# Fitting an antibody to a charged helix and its neighbouring loop

A polar protein surface is hard to bind, because its charges and backbone groups are already well served by water. A binder must replace that water with partners of the right charge and geometry. That was the problem posed by a charged helix and a nearby loop on this target, a TlpA family protein disulfide reductase from Streptococcus.

Target: MLTSNEGAQVQLSDYKFRPKVVVFWASWCPDCQKELPIIQRLYDKYQDKVDFFMVDIVDGERETLETSHQFLRNQGFTFPVYIDQDLQAFKFFDVKAIPTIFIVDKDGIVKQIYVEQGSEEILSKDLKQLIND

Starting antibody Fv: VH: EVQLQESGPSLVKPSQTLSLTCSVTGDSITRGYWSWIRKFPGNKLEYMGYINGNGSTLYHPSLKSRISITRDTSKNQHYLQLSSVTTEDTATYYCANLRQHYWGEGTLVTVSA VL: DIVLTQSPATLSVTPGDSVSLSCRASQSISDELHWYQQKSHESPRLLIKYAEIRASGIPSRFSGSGSGTDFTLSINSVETEDFGMYFCQQPNSQPVTFGGGTKLEIK

Predicted structure:
Amino acid sequence: MLTSNEGAQVQLSDYKFRPKVVVFWASWCPDCQKELPIIQRLYDKYQDKVDFFMVDIVDGERETLETSHQFLRNQGFTFPVYIDQDLQAFKFFDVKAIPTIFIVDKDGIVKQIYVEQGSEEILSKDLKQLIND
Amino acid sequence: EVQLQESGPSLVKPSQTLSLTCSVTGDSITRGYWSWIRKFPGNKLEYMGYINGNGSTLYHPSLKSRISITRDTSKNQHYLQLSSVTTEDTATYYCANLRQHYWGEGTLVTVSA
Amino acid sequence: DIVLTQSPATLSVTPGDSVSLSCRASQSISDELHWYQQKSHESPRLLIKYAEIRASGIPSRFSGSGSGTDFTLSINSVETEDFGMYFCQQPNSQPVTFGGGTKLEIK
């Protein structure tokens, strides 16, 4: 269960029949700051065929809704951002470090996991392959 | 669904200021890039500039001395002002979000004495 | 400014013909080239984004190719609703620029 940036409740299981990119991140994370622009370009290219879930790890301490919103406004990102309620998705995906990128096929099977890095070229190749499946 | 709609006077006299409003529904102007583009007679398109989600602007250098793009986030509107217009500013004016590829319907503004 | 040069300026064809429209950038813009169609009294309609990716709802007879400086929009078997203006646009460097357009008209 995730909460969208506008407060709506969203479940990842409701998004079937399309490949998915799930990214766990926080605004204070330097590696996330480097990776998010890359994800934005992928979103610009593939949003019509791939569902993107940019999961902000809001713990209420280092990352708050205010720091998250300020960061997003300053960066000009347009990809959809979700809040992990009670860190359920974080725990379910067994995330150990951020950023972590999951490449998920249309059937919900995780095909690739990238921890702390992922180039546009590598991620684009993964997405193109999954779109064509 | 995101929709953009331009509004403002269709006739402006030379040397006056052209003022247009873009009303946005279905998305917040506090995110992304919100642009003005115009199409001249003869079908030539010119990018005029943008205002982004944090209020920063960028203007085409040829217009920089005459253009102002502002916003009112409580109304979810952004505005174009172009001063000292001449008949060469006659065009159809569009607001757009070029990154998401949303365009308004366009509004023809004629500059005539 | 990055200059986008479109050719030909006008292309006269019969419905059913296949055509190619060219857009050349004054410097490399990688794959950051979009193609728009605009019919009289309508807003621009996105056809192809990032040189080769067809926008949602666009018929498969439209395709794009190219990278760097030379880009092509192809229309396989032109239909009567395809007549109008076509222009390319680059977002790679500010200011955003558009090509001069190609008018596709009935022969």
């Amino acid at each position: 269960m995730l909460t969208s940036n506008e407060g709506a409740q969203v479940q990842l299981s409701d998004y079937k029949f399309r490949p998915k990119v799930v990214v766990f991140w926080a605004s204070w994370c330097p590696d996330c700051q480097k990776e998010l622009p890359i994800i934005q370009r992928l979103y610009d290219k593939y949003q019509d065929k791939v569902d993107f879930f940019m999961v902000d790890i809001v713990d209420g301490e280092r990352e708050t809704l205010e720091t998250s919103h300020q960061f997003l406004r300053n960066q000009g990102f347009t990809f959809p951002v979700y809040i992990d309620q009670d860190l359920q998705a974080f725990k379910f995906f067994d995330v150990k470090a951020i950023p972590t990128i999951f490449i998920v096929d249309k059937d919900g099977i995780v095909k690739q996991i990238y921890v702390e890095q992922g180039s546009e070229e590598i991620l684009s190749k993964d997405l193109k392959q999954l779109i064509n499946d | 669904e995101v929709q953009l709609q331009e509004s403002g006077p269709s006739l402006v006299k030379p040397s006056q200021t052209l003022s247009l409003t873009c009303s946005v529904t279905g998305d917040s102007i506090t995110r992304g890039y919100w642009s003005w583009i115009r199409k001249f007679p003869g079908n030539k398109l010119e990018y005029m500039g943008y205002i982004n989600g944090n209020g920063s602007t960028l203007y085409h250098p040829s217009l920089k001395s005459r253009i102002s793009i502002t916003r009112d986030t409580s109304k979810n509107q952004h505005y174009l002002q172009l001063s000292s217009v001449t008949t060469e500013d006659t065009a159809t004016y569009y607001c757009a979000n070029l990154r998401q590829h949303y365009w308004g319907e366009g509004t023809l503004v004629t500059v005539s004495a | 400014d990055i200059v986008l040069t479109q050719s030909p300026a006008t292309l006269s064809v019969t419905p059913g013909d296949s055509v190619s429209l060219s857009c050349r950038a004054s410097q490399s813009i990688s794959d950051e080239l979009h193609w728009y169609q605009q019919k009289s009294h309508e807003s621009p309609r996105l056809l192809i984004k990032y040189a080769e990716i067809r926008a949602s709802g666009i018929p498969s007879r439209f395709s794009g190719s190219g990278s760097g400086t030379d880009f092509t929009l192809s229309i396989n078997s032109v239909e009567t609703e395809d007549f109008g203006m076509y222009f390319c646009q680059q977002p790679n460097s500010q200011p955003v620029t558009f090509g001069g357009g190609t008018k596709l008209e009935i022969k």

All structures and binding effects here came from computation, not experiment. Antibody residues carry HC (heavy chain) or LC (light chain), and unlabelled residues belong to the target. Numbering is sequential along each chain.

## Candidate 1

HC T30D and N54S were combined with LC K49Y and Y50W. LC Lys49 had bonded to the Asp44 backbone, touched Lys45 and paired with Asp48, while LC Tyr50 lay against Asp44 and Lys45. HC Asn54 had grazed Arg73, and HC Thr30 had no steady contact.

In predicted binding, this set made the antibody far inferior to the incumbent, the starting design. No reliable pose emerged. Losing the lysine's salt bridge may have contributed, but the substitutions could not be judged separately.

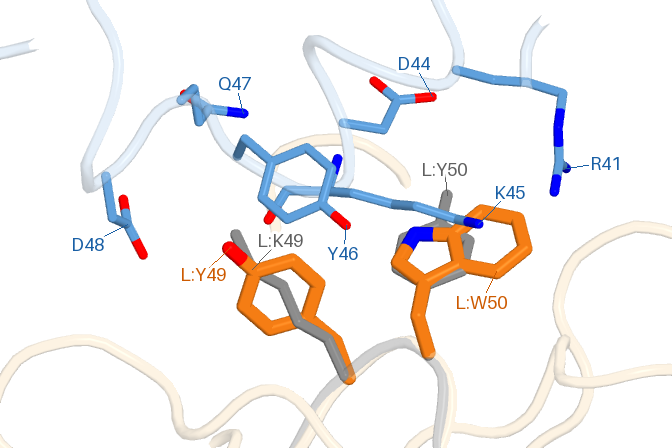
LC K49Y and Y50W are overlaid on the earlier pose near Asp44, Lys45 and Asp48, with old side chains gray, new ones orange and target residues blue. Dashes in these pictures mark polar contacts in a single prediction; the discussion ignores those that don't recur across predictions.

## Candidate 2

LC D31E lengthened an aspartate that formed salt bridges with Arg41 and Lys45. The variant was predicted to engage the target far less strongly than the incumbent did, and it could not be placed confidently. Since the charge was unchanged, bridging both partners probably depended on aspartate's shorter reach.

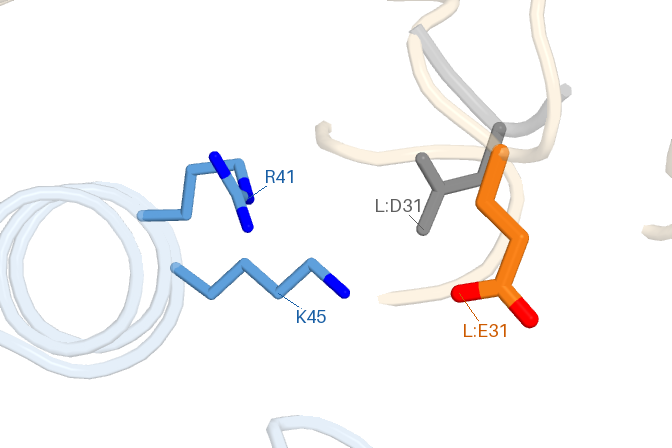
LC D31E is shown beside Arg41 and Lys45.

## Candidate 3

HC Y33F, N54G, S56N and L58S came together. HC Tyr33 had brushed Gly76 and HC Asn54 had brushed Arg73, while the other two had no steady partner. The variant's computed affinity was higher, and it became the incumbent.

HC Phe33 now rested on Gly76, HC Gly54 made a backbone-to-backbone hydrogen bond with Arg73, and HC Asn56 grazed Asn74. HC Ser58 stayed unengaged. Nearby, HC Thr30 reached Arg73 and HC Asn52 bonded to the Asn74 backbone. Glycine's flexibility may have let CDR-H2 settle closer, though its effect was not isolated.

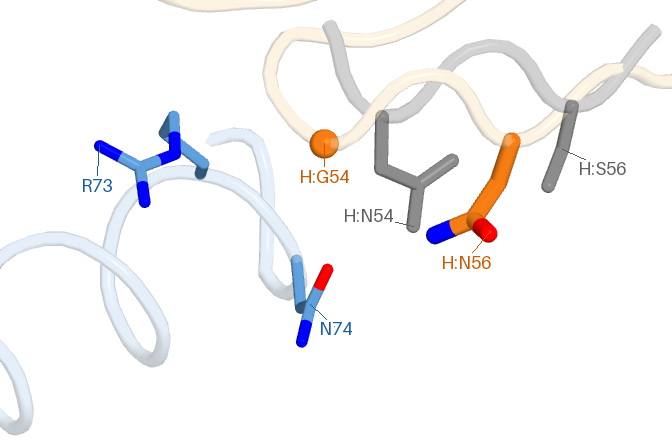
HC N54G and S56N are shown with Arg73 and Asn74.

## Candidate 4

HC G54H added a side chain where the backbone bonded to Arg73. Modelled binding was severely impaired, leaving no dependable pose. The loop may have needed a backbone shape, or a closeness, that histidine could not manage.

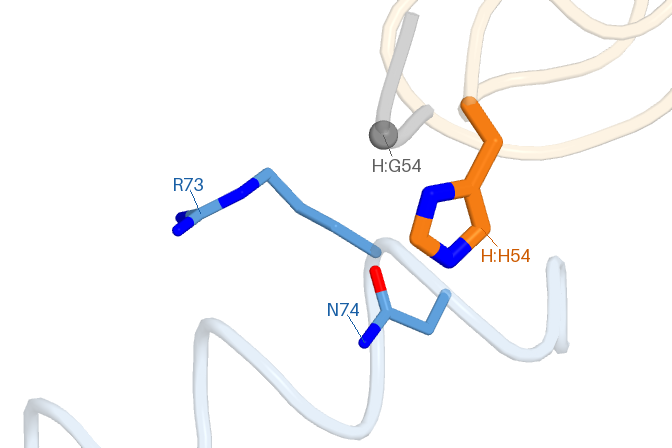
HC G54H appears beside Arg73 and Asn74.

## Candidate 5

LC R54L replaced a CDR-L2 arginine that had no steady target contact. The prediction was an improvement, and the substitution was kept. Leucine made no steady contact either, and LC Ile53 lost touch with Tyr46, so the contacts did not explain the gain.

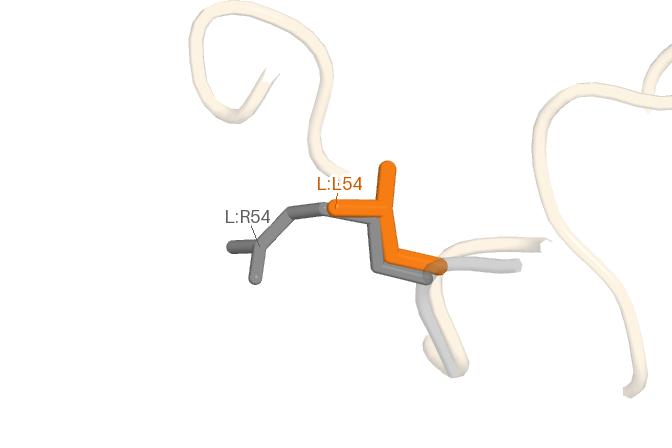
LC R54L is shown with no target residue near enough to draw.

## Candidate 6

LC S56Q extended a serine that only skimmed Asp48. In predicted binding, it left the antibody on par with the incumbent, which stayed. Glutamine leaned on Asp48 and LC Ile53 regained Tyr46, but these additional contacts apparently brought little net benefit.

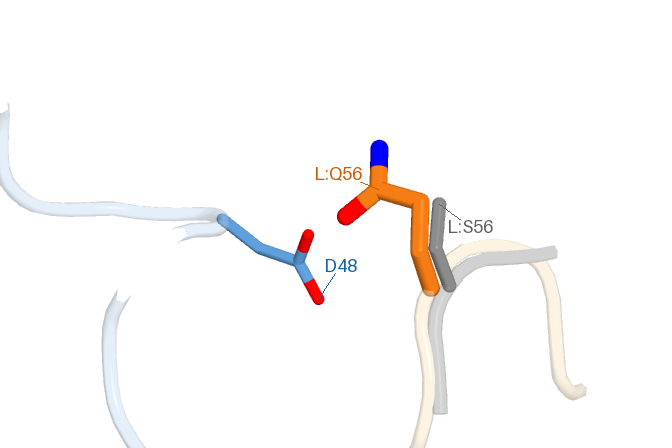
LC S56Q is shown with Asp48.

## Candidate 7

HC G32P, G54P and R99S accompanied LC Y50F. HC Gly32 had grazed Gly76 through Thr78, and HC Gly54 had bonded to Arg73. HC Arg99, in CDR-H3, had touched Gln40, paired with Asp44 and bonded to the Gly76 backbone. LC Tyr50 had also hydrogen-bonded to Asp44.

The modelled variant engaged the target far less strongly than the incumbent did, with no trustworthy pose. Depriving Asp44 of polar partners and stiffening loops with proline were both plausible causes.

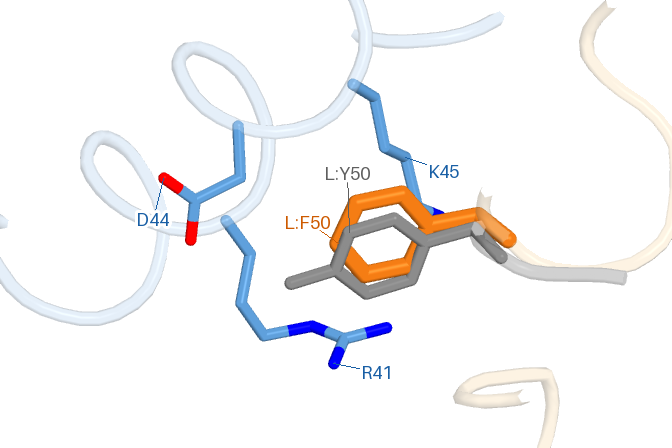
LC Y50F appears with Arg41, Asp44 and Lys45.

## Candidate 8

HC R99K changed only the arginine spanning Gln40, Asp44 and Gly76. Predicted affinity was much lower than the incumbent's.

Lysine scarcely reached Asp44. HC Arg31 and HC Asn52 lost their bonds to the Thr78 and Asn74 backbones, and LC Lys49 came off Lys45. Arginine's broad guanidinium group probably held helix and loop together against the antibody in a way that a single amine could not.

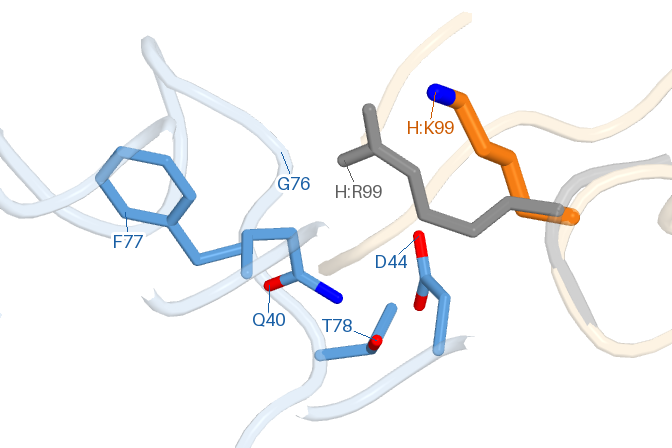
HC R99K is shown among Gln40, Asp44 and Gly76.

## Candidate 9

HC T30I, F33I and G53N joined LC Y50W. HC Thr30 and, faintly, HC Gly53 had touched Arg73. HC Phe33 had covered Gln75 and Gly76, and LC Tyr50 had met Asp44 and Lys45.

Computed binding was greatly impaired, and the pose was uncertain. Crowding by asparagine or tryptophan was one possibility, and loss of the flat phenylalanine ring another.

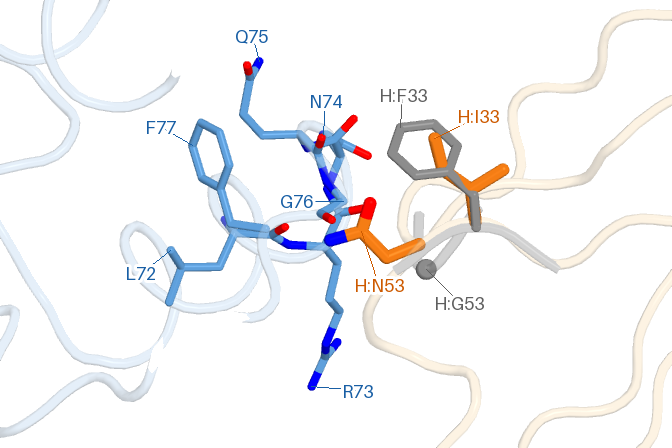
HC G53N and F33I are overlaid on the earlier pose near Arg73, Gln75 and Gly76.

## Candidate 10

HC T30L replaced the CDR-H1 threonine lying against Arg73. The result was a predicted improvement, making this the new incumbent. Leucine kept the same partner, and its larger nonpolar surface may have better matched the hydrocarbon stretch of that arginine.

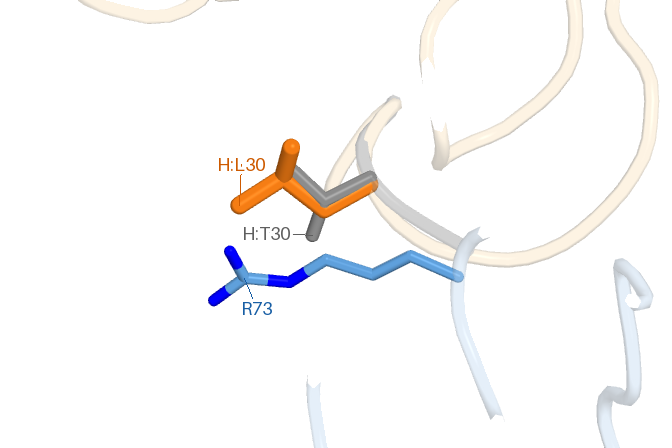
HC T30L is shown beside Arg73.

## Candidate 11

LC E32Q neutralized a glutamate that lay against Arg41 and formed a salt bridge with it. In modelled binding, this made the antibody inferior to the incumbent. Glutamine only brushed Arg41 despite its similar size, suggesting that charge had held the pair together.

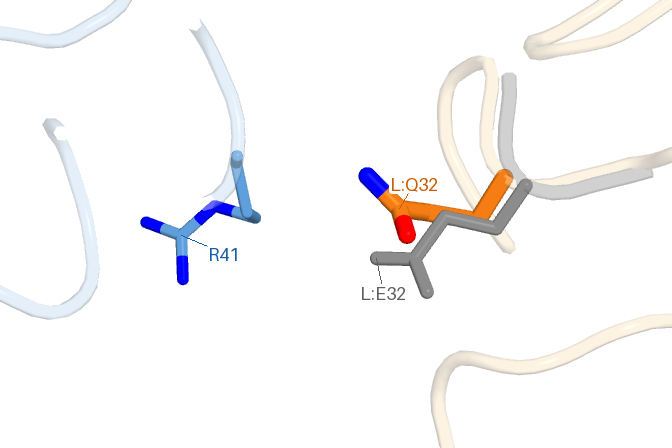
LC E32Q appears with Arg41.

## Candidate 12

HC R31E, G54S and N56D came with LC E32R. The old HC residues had hydrogen-bonded to Thr78, Arg73 and Asn74, respectively, and LC Glu32 had paired with Arg41.

The variant was predicted to engage the target far less strongly than the incumbent did, and no convincing pose formed. Repulsion between LC Arg32 and Arg41 was a likely contributor, though not tested alone.

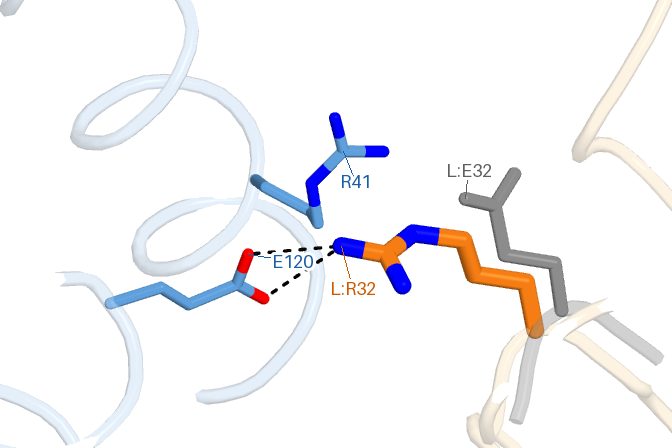
LC E32R is shown with Arg41 and Glu120.

## Candidate 13

HC N52Y, G54A and N56T were combined with LC S56V. Both asparagines had hydrogen-bonded to Asn74 and the glycine to Arg73, while the serine had skimmed Asp48.

Predicted binding was badly impaired, without a reliable pose. Changing these CDR-H2 residues at once may have dismantled the loop's hydrogen-bond network.

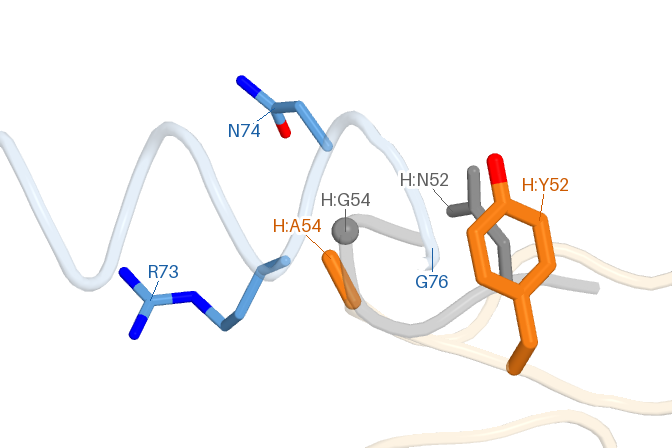
HC N52Y and G54A appear near Arg73, Asn74 and Gly76.

## Candidate 14

HC L30R put a positive charge in place of the leucine resting on Arg73. The prediction was a large impairment. The new arginine hardly met Arg73, and HC Arg31 lost its bond to the Thr78 backbone. Like charges probably repelled, outweighing a new salt bridge between LC Glu52 and Lys128.

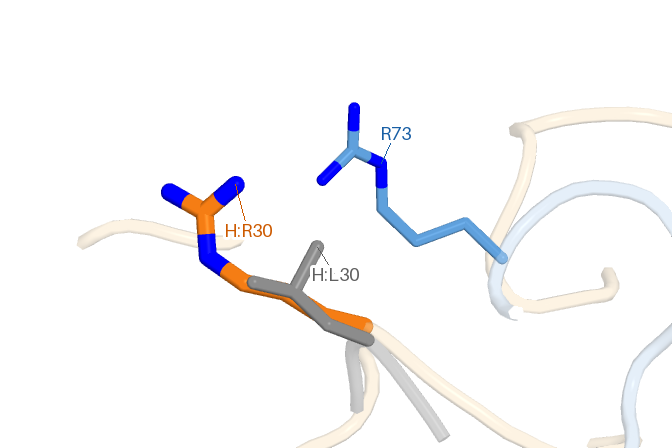
HC L30R is shown beside Arg73.

## Candidate 15

HC Q100Y replaced a CDR-H3 glutamine that sat against Thr78. In computed binding, it made the antibody inferior to the incumbent. Tyrosine still touched Thr78, and HC Arg99 now did too, so the contacts offered no clear explanation.

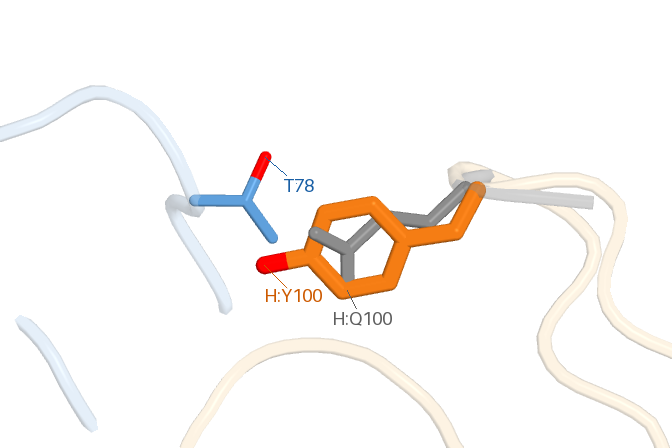
HC Q100Y is shown with Thr78.

## Candidate 16

HC G54Y, R99H and Q100N accompanied LC D31Q. HC Gly54 had bonded to Arg73, HC Arg99 had spanned Gln40, Asp44 and Gly76, and HC Gln100 had touched Thr78. LC Asp31 had bridged Arg41 and Lys45.

The modelled variant engaged the target far less strongly than the incumbent did, and its placement was unresolved. Removing salt bridges from both chains probably contributed.

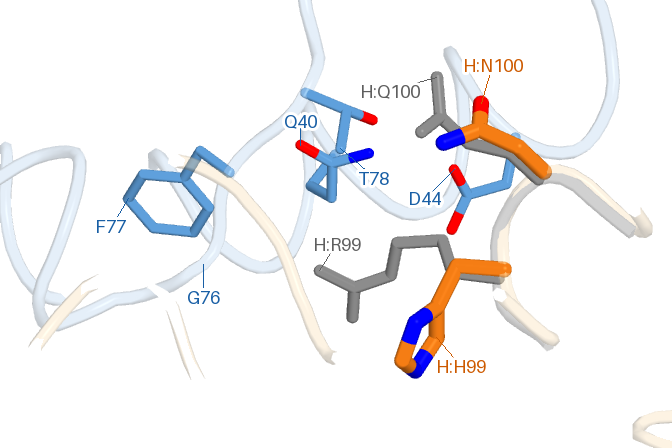
HC R99H and Q100N are overlaid on the earlier pose near Asp44, Gly76 and Thr78.

## Candidate 17

LC I53R replaced the isoleucine lying against Lys45. The variant was predicted to bind less strongly than the incumbent did. The antibody adopted a different pose, in which the arginine had no steady contact. Repulsion from Lys45 may have encouraged that shift.

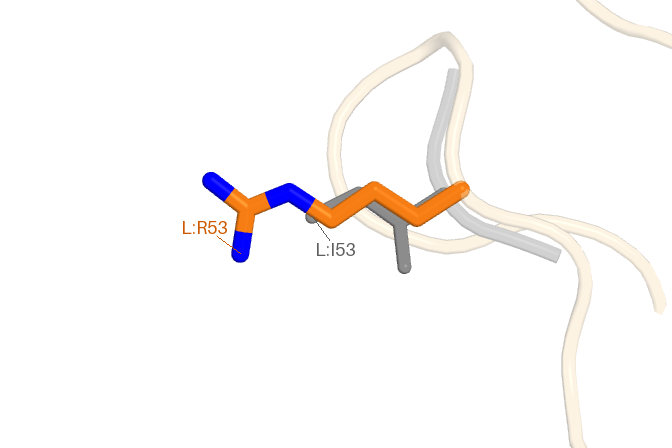
LC I53R is shown with the old antibody overlaid on the new pose and no target residue near enough to draw.

## What this target wants from a binder

Candidate 10 was the best design overall, with a confidently modelled interface and far better predicted binding than the start. It carried HC T30L, Y33F, N54G, S56N and L58S, together with LC R54L.

Final design: VH: EVQLQESGPSLVKPSQTLSLTCSVTGDSILRGFWSWIRKFPGNKLEYMGYINGGGNTSYHPSLKSRISITRDTSKNQHYLQLSSVTTEDTATYYCANLRQHYWGEGTLVTVSA VL: DIVLTQSPATLSVTPGDSVSLSCRASQSISDELHWYQQKSHESPRLLIKYAEILASGIPSRFSGSGSGTDFTLSINSVETEDFGMYFCQQPNSQPVTFGGGTKLEIK

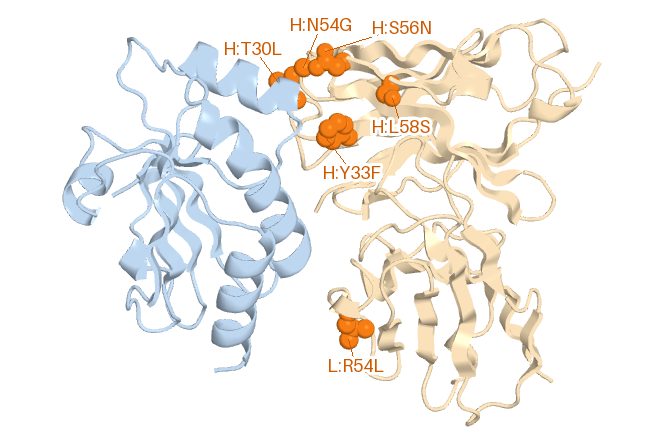
The final complex shows the target in pale blue and the antibody in pale orange, with side chains changed from the start as orange spheres.

Along the charged helix, the predictions favored complementary charges of particular shapes: HC Arg99 against Asp44, LC Asp31 between Arg41 and Lys45, and LC Glu32 against Arg41. LC Lys49, LC Tyr50 and the nonpolar LC Ile53 completed that face.

From Arg73 to Thr78, they favored nonpolar HC Leu30 against Arg73 and a glycine at HC position 54. HC Phe33 covered Gly76, HC Asn52 and HC Asn56 hydrogen-bonded to Asn74, and HC Arg31 and HC Gln100 held Thr78, although most of these were never tested singly.

The predictions argued against neutralizing LC Glu32, adding bulk at HC positions 54 or 100, and replacing nonpolar contacts to Arg73 or Lys45 with positive charges. Even charge-preserving swaps at HC Arg99 and LC Asp31 were strongly disfavored, so geometry appeared to matter alongside charge.